Biochemist: The target is deoxyuridine 5'-triphosphate nucleotidohydrolase from Leifsonia xyli subsp. xyli.

Target sequence: MTDTVDIPIIAKRLPVYAHPGDAGADLCAAEAVTLEPGERHTVPTGVSIALPEGYAAFVVPRSGLAMKHGLTIVNAPGTVDAGYRGEIRVTVLNTDRSMPYDIAVGDRIAQLIVMPVTRAVFVPVDTLPDSHRGTAGFGSSGYTVTQAGEHA

Starting minibinder: QTEEERFADQLARQLGFPNGAEYEAYLDAHDAAFLARLGGPGNPAAVAALQARREDLDEDFENDWNQYRRQ

This is the structural model for those sequences.
Amino acid sequence: MTDTVDIPIIAKRLPVYAHPGDAGADLCAAEAVTLEPGERHTVPTGVSIALPEGYAAFVVPRSGLAMKHGLTIVNAPGTVDAGYRGEIRVTVLNTDRSMPYDIAVGDRIAQLIVMPVTRAVFVPVDTLPDSHRGTAGFGSSGYTVTQAGEHA
Amino acid sequence: QTEEERFADQLARQLGFPNGAEYEAYLDAHDAAFLARLGGPGNPAAVAALQARREDLDEDFENDWNQYRRQ
């Protein structure tokens, strides 16, 4: 990964990429909260950014929190548009049926992925073009391209 | 004071705590309150949850420290 983009940011704790090659930088909770089973809460991060035009950022769960603790993000992926200047906030949900989930200040509760985005121009059609992936499960074009194990 | 301790102080200040020791005290008090709410050390699920979170926090710090010291 060699491409970078400068992102103006207001934050005391800068988001950090934990490992080389990680797609997202970690966001920390700026506020403590205990989530009862099934409860959700919008947690501030103290981070505000100014994305360049043509870019968006996405707030997504950290996989470990979802796998180990059942913590998820209600609005995942949370989209940060290029014009948004407000604080990035994360709406977390405790999916555990019995155990409260505890968030302390400084806990890493989400990750922020910055990427270029393309604006679509939708062109209406009556039929879709054929594809090489074989979308014909019900008798259409029937072209199935199977590449199992052939990726480099 | 070691370089690792200075780094921990720096991270704590970014979170609004005066130094690493104060942040650790905050975490200890926070954990104790959570555990007490769930019936104390006799609740194995609560103890296990706190242990898992502390392991995650330790791993996160280790990764940050290793990145910092490599530069």

Structural biologist: All structures and outcomes here are computed predictions, with nothing measured in a lab.

Biochemist: What does L to Q at position 38, in the binder's second helix, do?

Structural biologist: Predicted binding stays about level, so the starting design remains the running best. Leucine rests against target M99 and P100, while glutamine keeps only P100. Nearby, binder R37 trades its salt bridge with target E36 for a hydrogen bond to target T34, which may compensate.

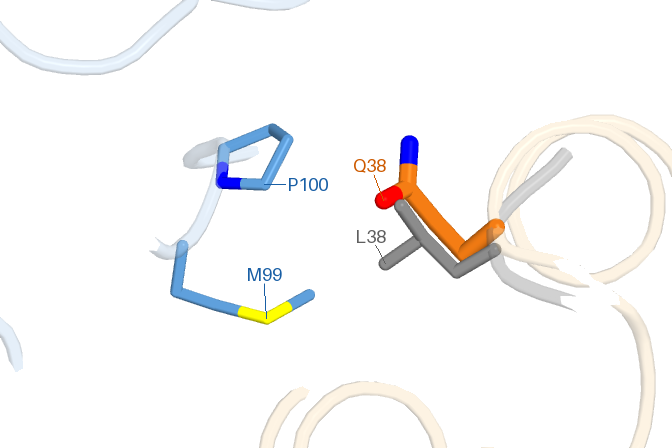
L to Q at position 38 beside target M99 and P100, with the old side chain gray, the new one orange and target residues blue. Only one of the repeated predictions is pictured each time, with dashes for its possible hydrogen bonds; the description keeps to bonds found in a majority of the models.

Biochemist: How about Q to F at position 14, Y to E at 26 and L to M at 57, one in each helix?

Structural biologist: That variant is a far poorer predicted binder and cannot be placed reliably on the target. In the running best, Q14 lies against target K12 and R13, and L57 grazes target D107. Binder Y26 covers target A104 and V105 and hydrogen-bonds to the V105 backbone. A charge on that nonpolar patch could be costly, but the swaps aren't separated.

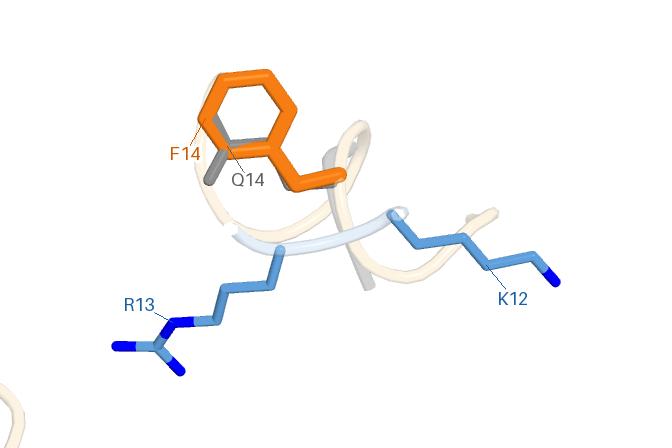
Q to F at position 14, with target K12 and R13.

Biochemist: And R to Q at position 37, in the second helix?

Structural biologist: It performs much the same in silico, and R37 stays. The salt bridge to target E36 becomes a hydrogen bond, suggesting that a neutral polar partner is enough there.

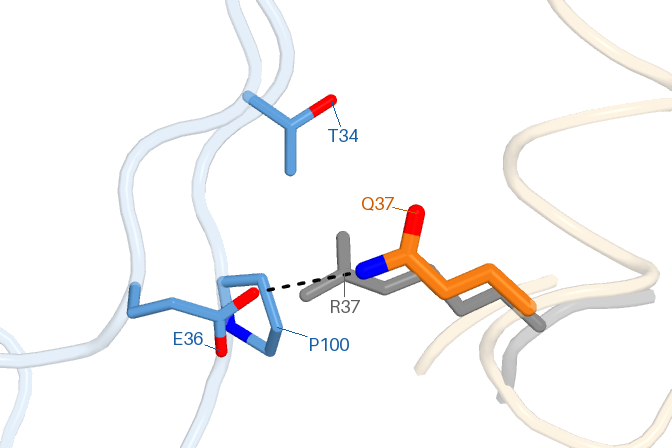
R to Q at position 37, with target T34, E36 and P100.

Biochemist: What about D to E at position 60, in the third helix?

Structural biologist: This swap is predicted to strengthen binding and gives a new running best. Both acids form salt bridges with target R62 and R108 and lean on R108. Glutamate's extra methylene may let it reach those arginines more comfortably, though the contacts alone don't explain the gain.

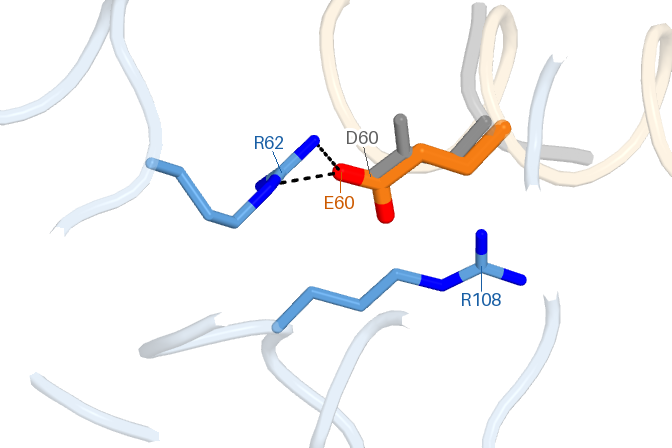
D to E at position 60, with target R62 and R108.

Biochemist: Suppose the second helix takes Y to L at position 26 and F to I at 34?

Structural biologist: The variant badly underperforms the running best in silico, with no dependable bound arrangement. Leucine cannot make tyrosine's hydrogen bond to the target V105 backbone, and isoleucine lacks the flat ring that lies across target T34, P100 and D102. Hydrophobicity alone seems insufficient at one or both positions.

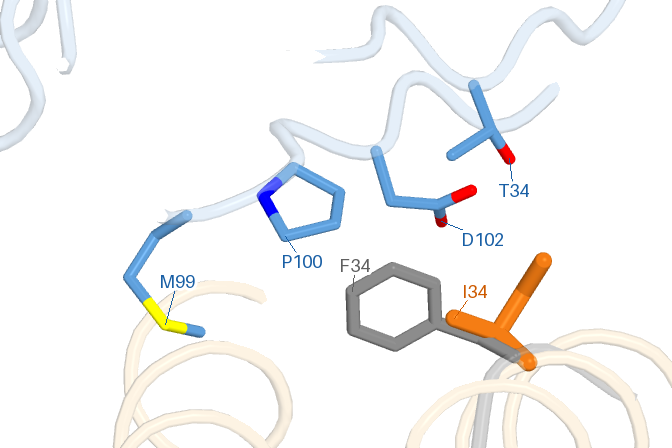
F to I at position 34, with target T34, M99, P100 and D102.

Biochemist: And F to V at position 17, in the loop after the first helix?

Structural biologist: Predicted binding weakens sharply. Phenylalanine reaches target V105, whereas valine makes no consistent contact with the target. As this is a lone swap, it suggests the loop needs a large side chain to span the gap.

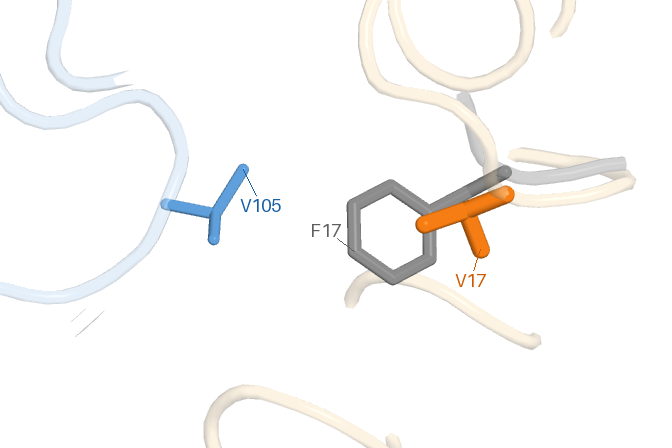
F to V at position 17, with target V105.

Biochemist: What comes of Y to Q at position 26, R to I at 53 and E to Q at 60?

Structural biologist: A much poorer predicted binder, whose placement is uncertain. Besides losing the Y26 ring, it gives up third-helix charges: binder R53 pairs with target D102 and D107, and binder E60 with target R62 and R108. Any of these losses could matter.

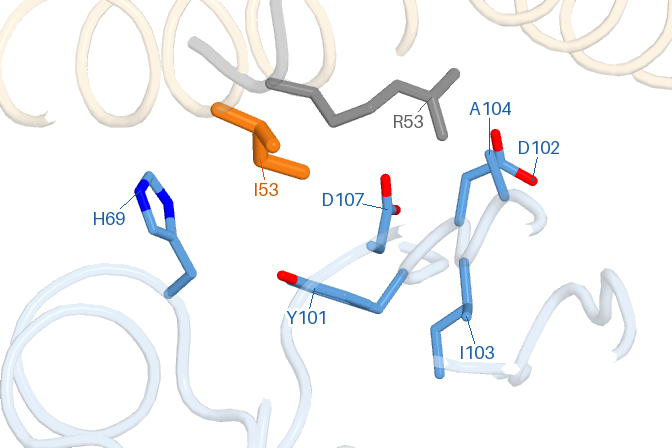
R to I at position 53, with target residues including D102 and D107.

Biochemist: Take F to A at position 34, L to F at 38 and D to F at 64. How does that fare?

Structural biologist: Together they are predicted to weaken binding greatly, and the new contacts can't be trusted. Alanine removes the ring lying on target P100, position 38 gains bulk beside that same proline, and position 64 loses the acid that pairs with target R13 and R108. The blame can't be divided.

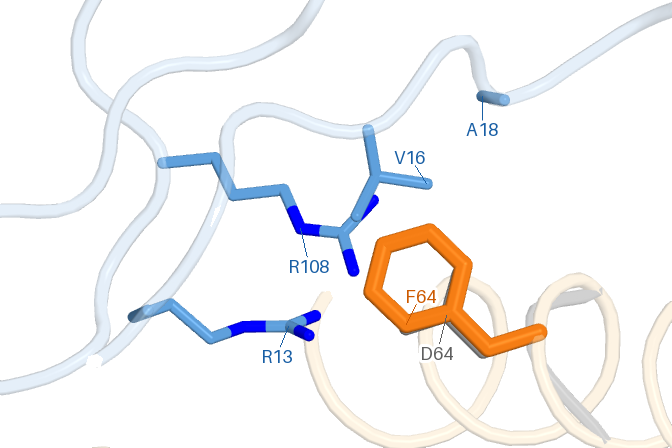
D to F at position 64, laid onto the earlier design's pose, with target R13, V16, A18 and R108.

Biochemist: And Q to M at position 14, Y to F at 26 and A to T at 52?

Structural biologist: This variant underperforms by a wide margin in silico and finds no convincing pose. Methionine gives up glutamine's hydrogen bond to target R13, and threonine enlarges a third-helix residue that only brushes target H69. Phenylalanine keeps the ring but lacks the hydroxyl for the target V105 backbone, a plausible cause that isn't isolated.

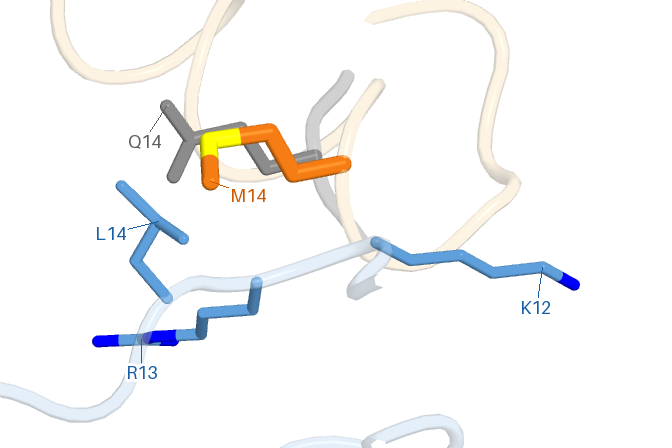
Q to M at position 14, with target K12, R13 and L14.

Biochemist: What about H to R at position 30, D to E at 56 and E back to D at 60?

Structural biologist: Predicted binding is essentially unchanged, so none is kept. In the second helix, R30 turns histidine's hydrogen bond with target D102 into a salt bridge and adds a hydrogen bond to target T34. Binder E56 still pairs with target K68 and also bonds to H69, while D60 retains its arginine partners. The gains may offset undoing the earlier swap at 60.

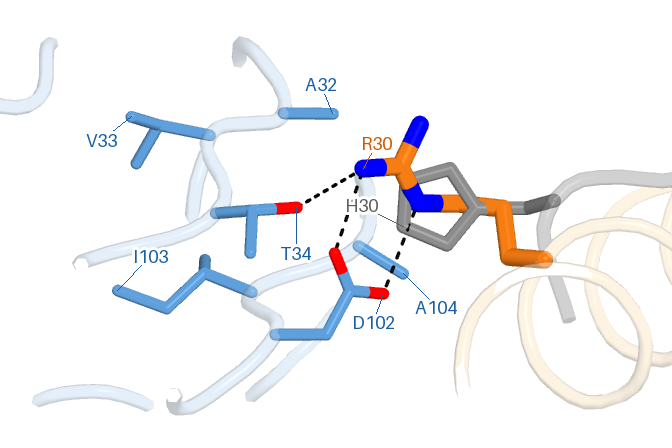
H to R at position 30, with target residues including T34, D102 and A104.

Biochemist: How do Y to S at position 26, R to W at 53 and D to S at 64 do?

Structural biologist: They make a far poorer predicted binder, without a reliable docking position. Serine is probably too small to cover target A104 and V105 from position 26. The other swaps remove charges that complement target D102 and D107 on one side and R13 and R108 on the other, so several causes are possible.

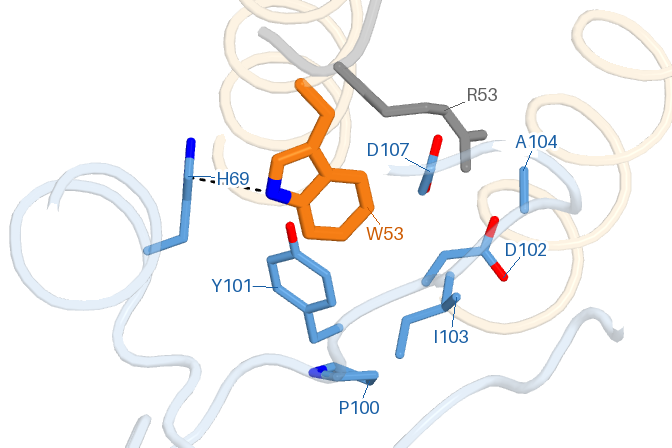
R to W at position 53, with target residues including H69, D102 and D107.

Biochemist: And F to L at position 17 with Y to F at 23, in the second helix?

Structural biologist: Binding is predicted to weaken drastically, leaving the complex ill-defined. Both original residues engage target V105, F17 through packing and Y23 through a hydrogen bond to its backbone. Leucine's shorter reach, the missing hydroxyl or both may be responsible.

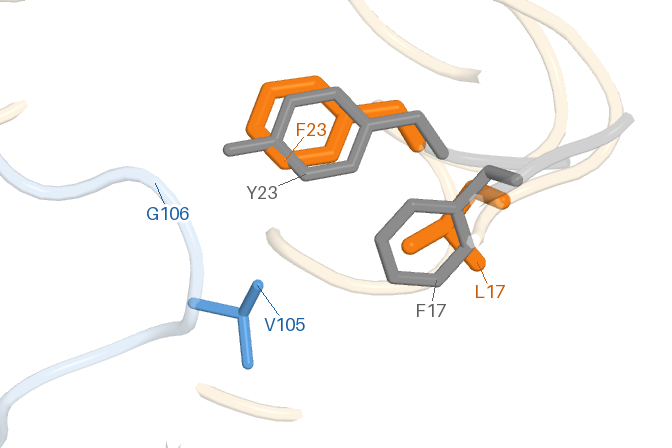
Y to F at position 23 and F to L at 17, with target V105 and G106.

Biochemist: What if H to R at position 30 comes with Q to N at 67, in the third helix?

Structural biologist: That pair outperforms the running best in silico, and both swaps carry forward. R30 again bridges to target D102 and bonds to target T34, now with binder E60 in place. N67 keeps glutamine's hydrogen bond to the target A18 backbone but loses the one to Y17. The new charge pair is an appealing explanation, although neither swap appears alone.

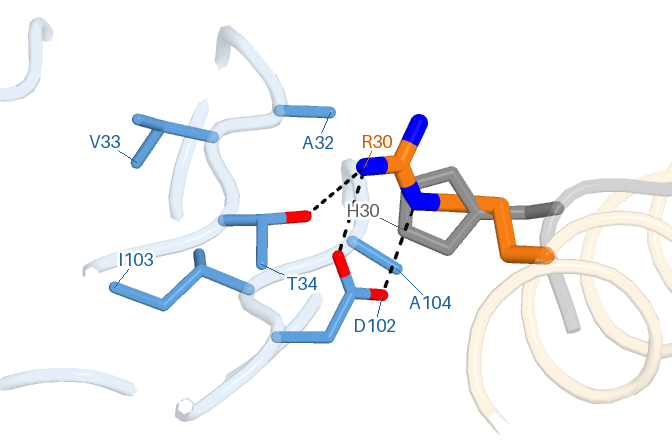
H to R at position 30, with target A32, V33, T34, D102, I103 and A104.

Biochemist: What does Y to W at position 23 do?

Structural biologist: It yields a much poorer predicted binder. Tyrosine hydrogen-bonds to the backbone of target V105, whereas tryptophan merely skims that residue. A larger ring apparently cannot stand in for a well-placed hydroxyl, and its bulk may also fit badly.

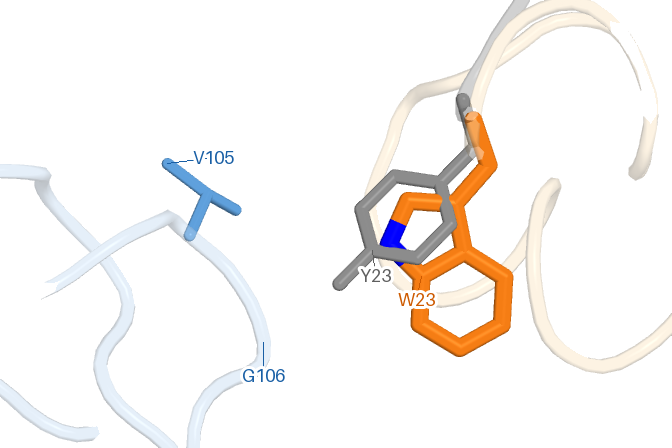
Y to W at position 23, with target V105 and G106.

Biochemist: How about A to R at position 45, R to K at 53 and N to D at 63, all in the third helix?

Structural biologist: This is a better predicted binder and becomes the running best. R45 keeps alanine's contact with target M99 and adds a salt bridge to D96 and a hydrogen bond to S98 in the same target loop. K53 still pairs with target D107, but bonds to the backbone of D102 instead of pairing with its charge. D63 preserves the hydrogen bond to target H19. R45's reach may help, but the credit belongs to the set.

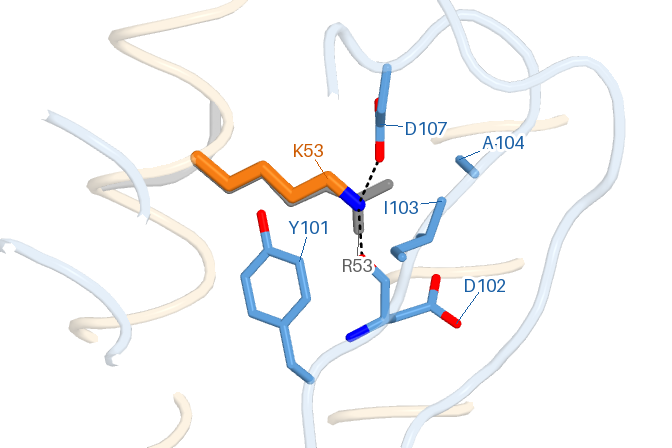
R to K at position 53, with target residues including D102 and D107.

Biochemist: And F to M at position 34, A to D at 49 and E to R at 60?

Structural biologist: The variant underperforms in silico and is dropped. M34 holds target P100 and D102 but loses M99, while D49, in the third helix, settles against target H69. R60 forfeits the salt bridges to target R62 and R108 and sits near the like charge of target R13. Binder D56 picks up R62 and R108, perhaps cushioning the reversal, but binder Q14 loses its packing on the target.

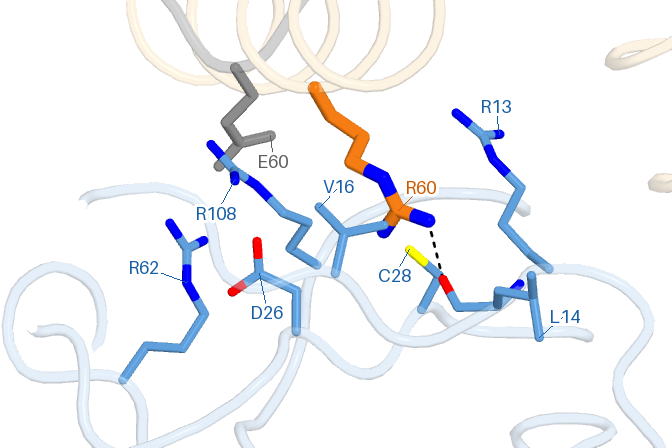
E to R at position 60, with target residues including R13, R62 and R108.

Biochemist: Which design is best overall?

Structural biologist: The one combining H to R at position 30, A to R at 45, R to K at 53, D to E at 60, N to D at 63 and Q to N at 67. It is a far better predicted binder than the start, with a confidently modelled interface.

Its sequence: QTEEERFADQLARQLGFPNGAEYEAYLDARDAAFLARLGGPGNPRAVAALQAKREDLDEEFEDDWNNYRRQ

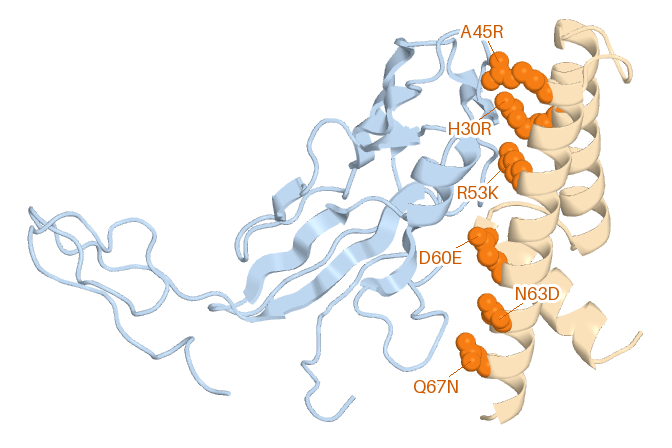
The whole final complex, with the target pale blue, the binder pale orange and side chains that differ from the start as orange spheres.

Biochemist: So what does this target want from a binder?

Structural biologist: The predictions favor an aromatic cluster around target V105: phenylalanine at binder position 17, and tyrosines at 23 and 26 that bond to the target backbone. Single swaps support 17 and 23, while the cases for Y26 and for F34, over target P100, rest on combined swaps.

Around that cluster, they favor complementary charges. Basic binder residues at 30, 45 and 53 face target D96, D102 and D107. Acidic ones at 56, 60 and 64 face target R13, R62, K68 and R108, with glutamate preferred at 60. Polar residues at 63 and 67 reach target H19 and A18, and binder positions 37 and 38 each tolerate glutamine. The predictions argue against shrinking or enlarging the aromatics, removing the tyrosine hydroxyls, and neutralizing or reversing the charges at 53, 60 and 64.